# Reshaping a minibinder for a PemK/MazF family toxin

Our target is a type II toxin-antitoxin system PemK/MazF family toxin from Actinomycetes: MVAGDLHLAQANTLAIVLPATTVDRGWPNHILLRGPRLALTRPTFAMTEQPRTVIRKRLVGTIGTVDAATMHAVDRWMRDFLALP

Our starting binder has 72 residues: GFDDFPPDADTWMALNLDPEQVRRNGGRVFVVTYDPRADRGSGREFNRDDPEVMRLTRAIVAEYLRVRAALQ

The predicted pose of the binder on its target:
């Protein structure tokens, strides 16, 4: 049962990350990153099957954001892989 | 395998799970650089074999999805 009542202090110090690869394997769950002002030099794919929980302080730079369609695809795959309702 | 990603890539997609920040940015998520040594000595970051880490990961993602759904 996941009630969304995770300890808030842990949520504020943690982040979930998906590794991104420039290798296009053609898998439907490797989502091409699209978004405004993404300074990526090659097509880059988020690997939705490999979520990692990391310390937020280790996120040391921001390249840009992803658009809504990309986020929707990522959210659907994350729900599937983690068996979330 | 499951952990197979580019050895030289510091590019990651971060699902920001700070509820206030998610609300402020309309549910958008950042592409970031990640340095595993930036907070040296912080302990384990991700270990699939640790059931507590996996329980925490599922709970954080569930909360993230809940917050994003509420933003409509």

Let's look at the site. The binder's first strand pairs with the target's backbone around L18 and A20, and its second runs along the target's V60 to V66. Its second helix covers the target's I16, M78 and L82. Every structure and outcome here is a model's prediction, and none is measured.

## Trial 1: A62R

Let's talk about A62R. It is predicted to hurt binding. The binder's A62, in the second helix, rests against the target's L84, and with arginine the model finds no reliable placement. A long, charged side chain may fit poorly beside that leucine. We keep the starting binder as the working design.

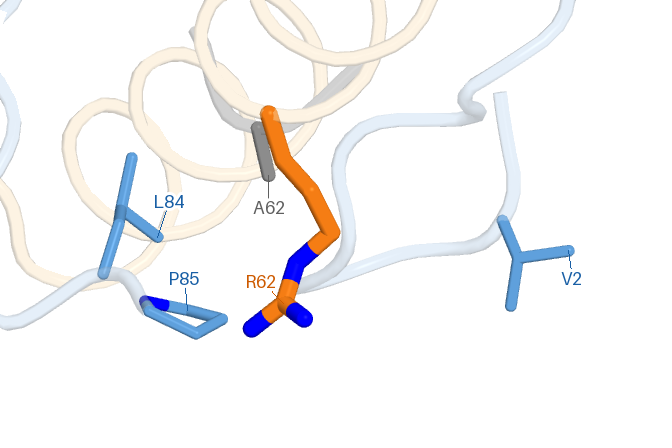
A62R near the target's L84 and P85, with the old side chain gray, the new one orange and target residues blue. Throughout, dashed lines are the polar contacts of just the one model drawn; the text counts only contacts that most of the models share.

## Trial 2: V29A

The predicted binding call for V29A is a gain. Both residues, on the second strand, make a backbone hydrogen bond to the target's V66 and touch its M71, so local contacts don't explain the result. Elsewhere, the binder's D39 gains a salt bridge to the target's R58. We carry V29A forward.

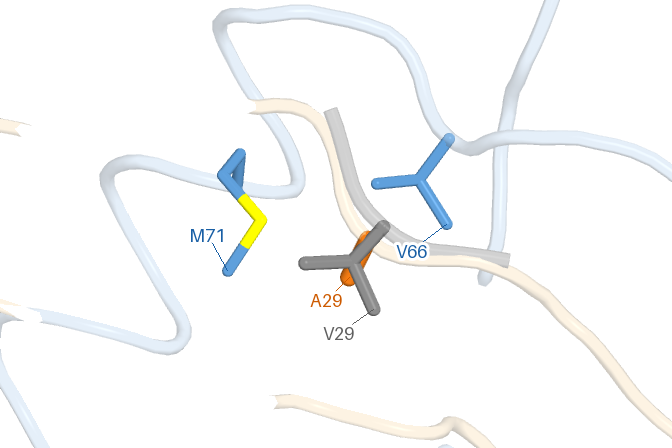
V29A beside the target's V66 and M71.

## Trial 3: R48Q and R58M

The R48Q, R58M mutant is expected to bind about as well as the working design. The binder's loop position 48 moves from the target's E49 and Q50 to its R52 and T53. On the helix, methionine gives up arginine's hydrogen bonds to the backbone of the target's L82 and A83, but reaches its P51. These trades may cancel, and we keep neither substitution.

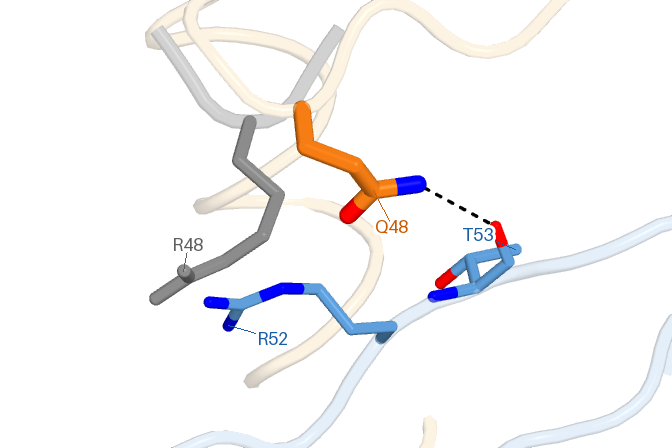
R48Q near the target's R52 and T53, with the old binder laid onto the new pose.

## Trial 4: W12F and M13L

Now the first strand is changed by W12F and M13L. What follows is stronger predicted binding. F12 keeps the target's V17 and P19 but releases L18. L13 retains its backbone bond to the target's L18 and exchanges M71 for L33 and A46. Elsewhere, the binder's D8 gains polar bonds to the target's T21 and R25. Compact hydrophobic side chains may seat the strand better, though we can't credit either alone. Both stay.

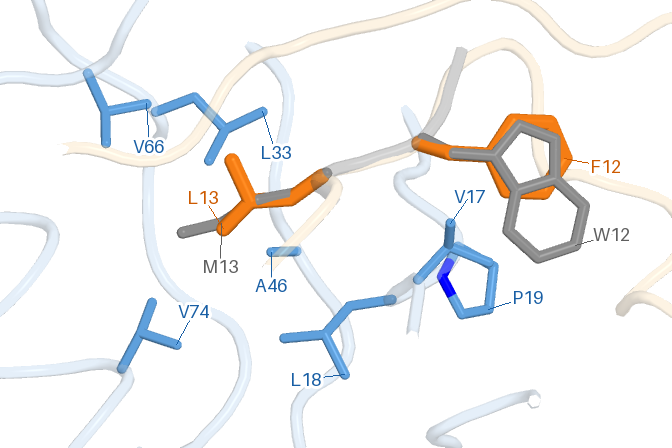
W12F and M13L among the target's V17, L18, P19, L33 and A46.

## Trial 5: T11A, V32F and R48P

Here is the call for T11A, V32F and R48P: predicted binding is sharply down. Beforehand, the binder's T11 touches the target's A20 and I63, V32 meets its L59, and R48 lies against the like-charged R52. Afterward, we have no trustworthy complex. Proline could distort the loop, but the three substitutions can't be separated here. We discard this variant.

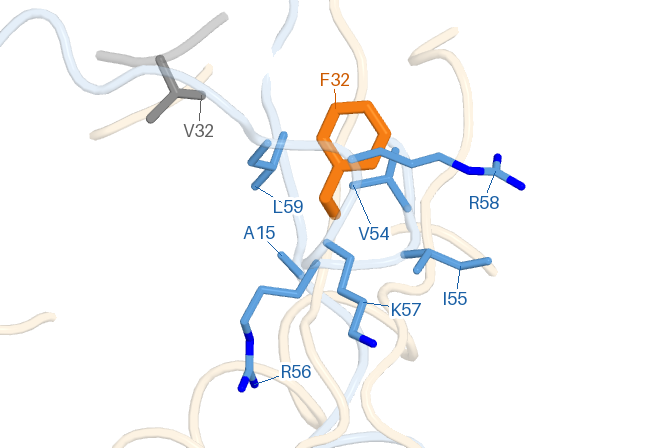
V32F near the target's L59, with the variant laid onto the earlier pose.

## Trial 6: Q21E

In the model, the Q21E variant engages the target about as strongly as the working design does. Neither residue, in the first helix, makes lasting contact with the target, which probably explains why the added charge matters little. We keep Q21.

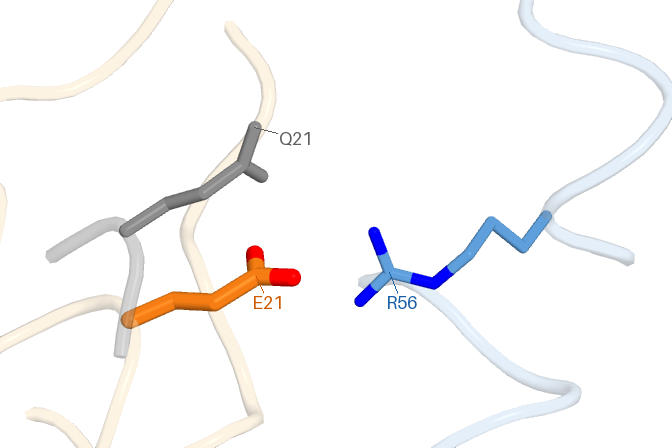
Q21E with the target's R56.

## Trial 7: T11A and A14R

Let's talk about T11A with A14R. The pair is predicted to hurt binding badly. On the first strand, T11 bonds to the backbone of the target's A20, while A14 only grazes its I16, V17 and L59. The variant can't be placed with confidence. Arginine may crowd that hydrophobic patch, although it isn't tested alone. We take neither.

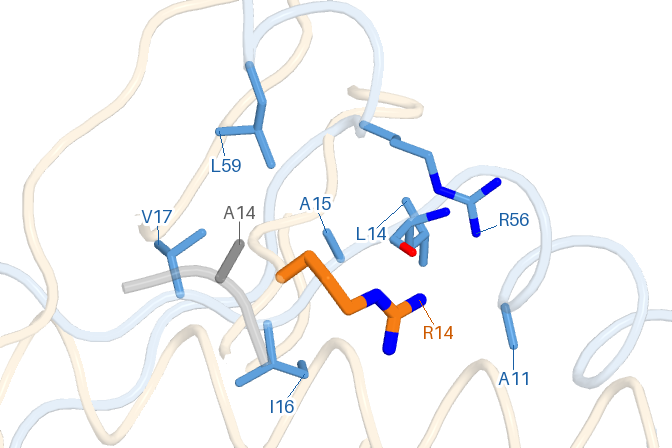
A14R near the target's I16, V17 and L59, with the variant laid onto the earlier pose.

## Trial 8: L15V and F30Y

The computed binding call for L15V with F30Y is a loss. Just past the first strand, L15 reaches the target's I16, L18 and M78, whereas valine reaches only I16. On the second strand, tyrosine keeps phenylalanine's contacts with the target's T62 and T65. The shorter reach at 15 is the likelier cause, and we leave both behind.

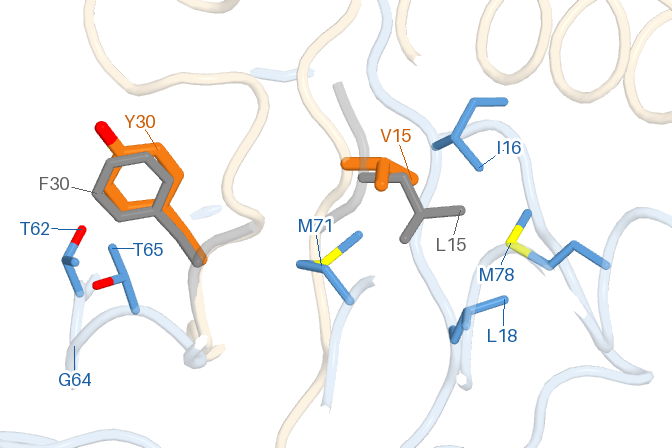
L15V and F30Y with the target's I16, L18, M78, T62 and T65.

## Trial 9: A29V and T33L

The A29V, T33L mutant is expected to bind less avidly than the working design. Valine again makes alanine's contacts, but reverses an earlier favorable substitution. Further along the strand, leucine touches the target's V60 and I63 while losing threonine's side-chain hydrogen bond to the backbone of G61. Either change could contribute, and neither stays.

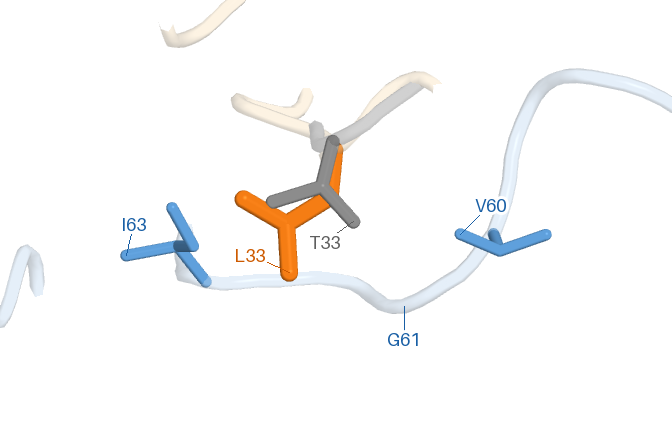
T33L beside the target's V60, G61 and I63.

## Trial 10: F12Y, V31A and D39E

The binder is changed by F12Y, V31A and D39E. What follows is weaker predicted binding. Y12 adds contact with the target's L18, but A31 no longer reaches its L33 and L38. In the loop, E39 shifts to the target's K57 and loses the salt bridge to R58. An underfilled pocket and a broken charge pair are both plausible causes. The working design stands.

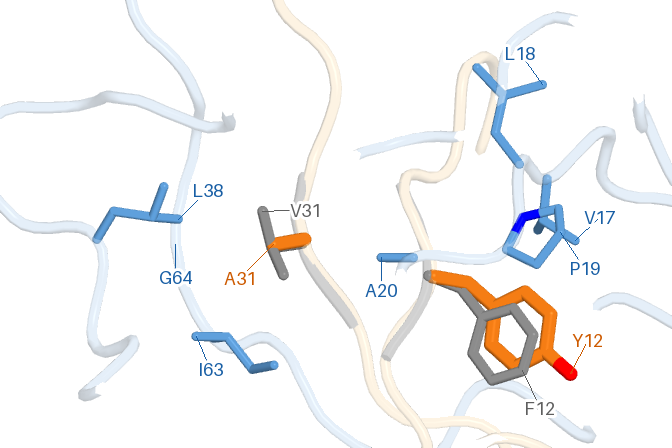
V31A and F12Y with the target's L38, I63, V17, L18 and P19.

## Trial 11: I60L

Here is the call for I60L: predicted binding is up. Both side chains touch the target's I16 from the second helix. Nearby, the binder's T57, V61 and Y64 gain contacts with the target's R52, P51 and D75, respectively. Leucine generally suits helices better and may let this one settle differently. We adopt it.

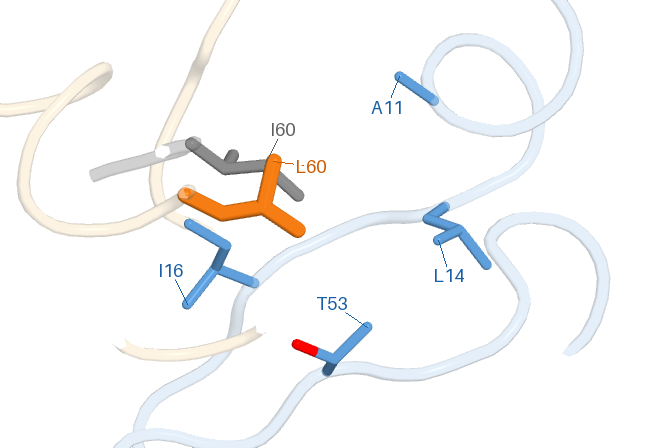
I60L near the target's L14, I16 and T53.

## Trial 12: L13F

The L13F variant is modelled to engage the target far less strongly than the working design. The ring keeps the target's L18 and V66 and adds L33, M71 and V74. Yet the binder's D3, D4 and F5 lose contacts with the target's R58, R52 and V54. The extra bulk may shift the strand and loosen the loop before it, so more local contact needn't help. We keep L13.

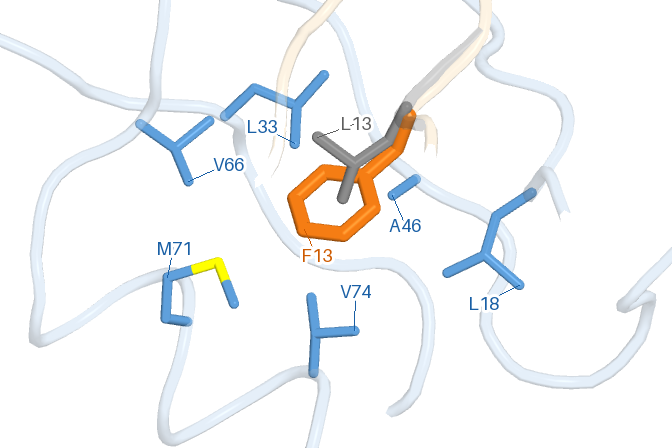
L13F among the target's L18, L33, V66, M71 and V74.

## Trial 13: F2P and V32F

Let's talk about F2P with V32F. The pair is predicted to help binding. Position 2, near the binder's tip, has no stable target contact either way. On the second strand, F32 keeps the target's L59 and extends to T62. That broader coverage may help, though proline could act indirectly. V32F alone evidently needn't cause the collapse of trial 5. Both go forward.

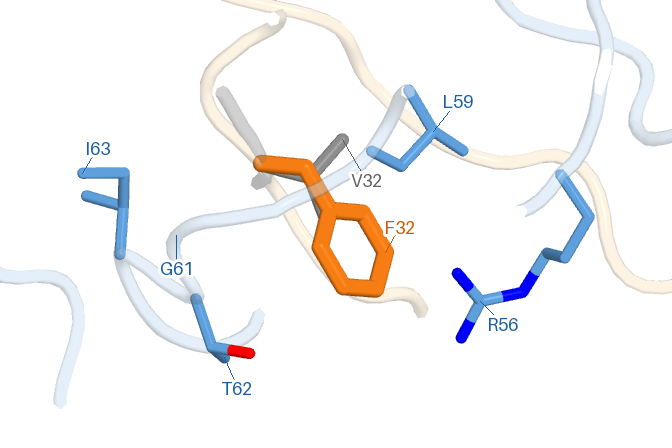
V32F beside the target's L59 and T62.

## Trial 14: D8L, V31I and P36T

The predicted binding call for D8L, V31I and P36T is a large loss. Beforehand, the binder's D8 bonds to the target's T21 and R25, V31 nestles against its L38 and I63, and P36's backbone bonds to its R58. The variant yields no dependable pose. Leucine can't replace aspartate's side-chain bonds, making D8L one suspect of three. We keep none.

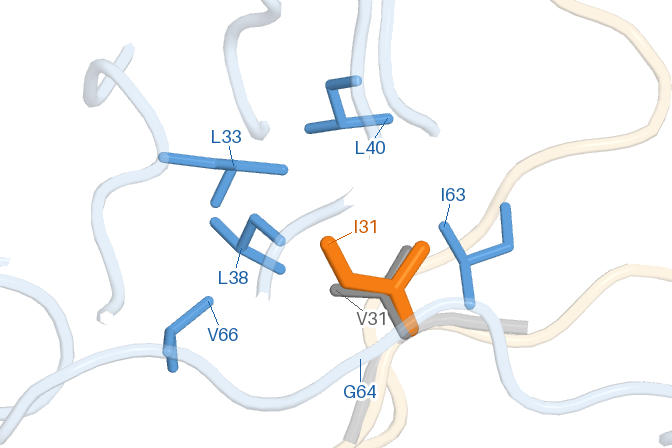
V31I among the target's L33, L38 and I63.

## Trial 15: S42D and R44Y

The S42D, R44Y mutant is expected to bind far less avidly than the working design. In this loop, S42 has no consistent partner, and aspartate only brushes the target's L14 and I55. Y44 trades a salt bridge to the target's D5 for contacts with its L6 and T53. The binder shifts, and its D3 and D8 lose their salt bridges, which may outweigh the new packing. We drop both.

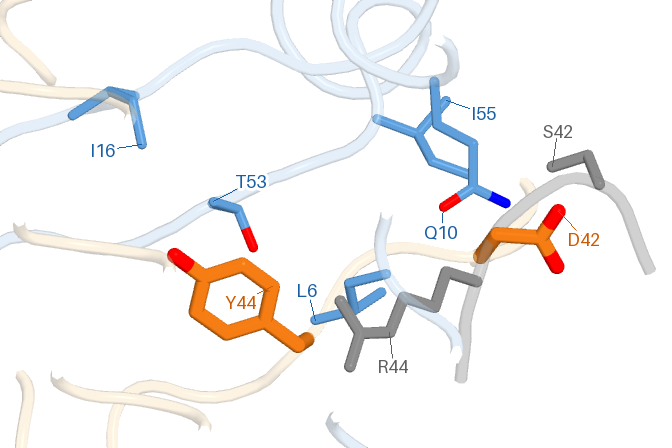
R44Y and S42D near the target's L6, T53 and I55, with the old binder laid onto the new pose.

## Trial 16: T11A, L17I and F30E

The binder is changed by T11A, L17I and F30E. What follows is enhanced predicted binding. A11 preserves the backbone bond to the target's A20. In the following loop, I17 sits against the target's A9, which leucine only skims. E30 loosens contact with the target's T62 and T65, while the binder's R28 gains T65 and A68. We can't assign the credit, but T11A is tolerated here, pointing suspicion at its partners in trials 5 and 7. All three stay.

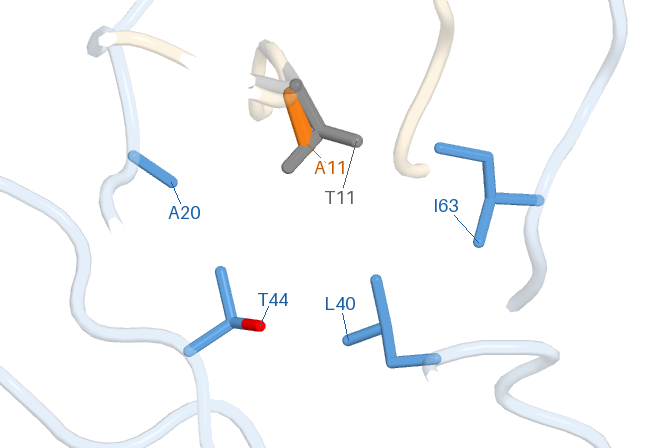
T11A near the target's A20 and I63.

## What this target wants

The best design carries F2P, T11A, W12F, M13L, L17I, V29A, F30E, V32F and I60L. It has a confidently modelled interface and far better predicted binding than the start.

Its sequence is: GPDDFPPDADAFLALNIDPEQVRRNGGRAEVFTYDPRADRGSGREFNRDDPEVMRLTRALVAEYLRVRAALQ

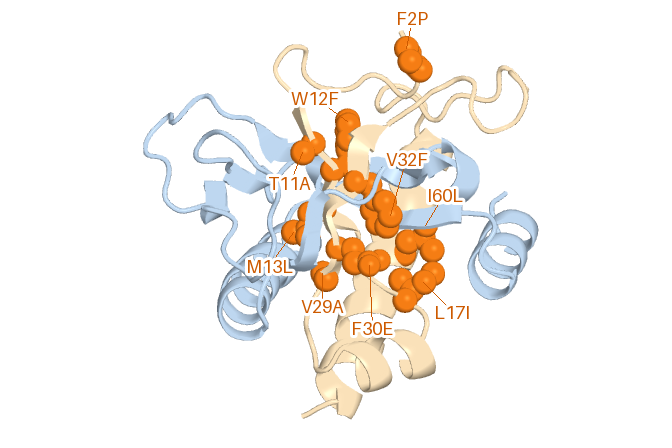
The final complex, with the target pale blue, the binder pale orange and changed side chains as orange spheres.

The predictions favor backbone pairing along both binder strands, with hydrophobic side chains sized to their places: F12, L13, L15, a small A29, V31 and F32. The helix covers the target's hydrophobic face with L60, V61 and L65, while Y64 and R68 bond to the target's D75. Around the rim, the model favors the binder's D3 and D39 facing the target's R58, its D8 facing R25, and its T33 bonding to the backbone.

The predictions argue against a ring at binder position 13 and arginine at 62. With less certainty, since these substitutions come in groups, they also disfavor arginine at 14, proline at 48, shortening 15 or 31, and replacing the polar partners at 8, 33, 39 and 44.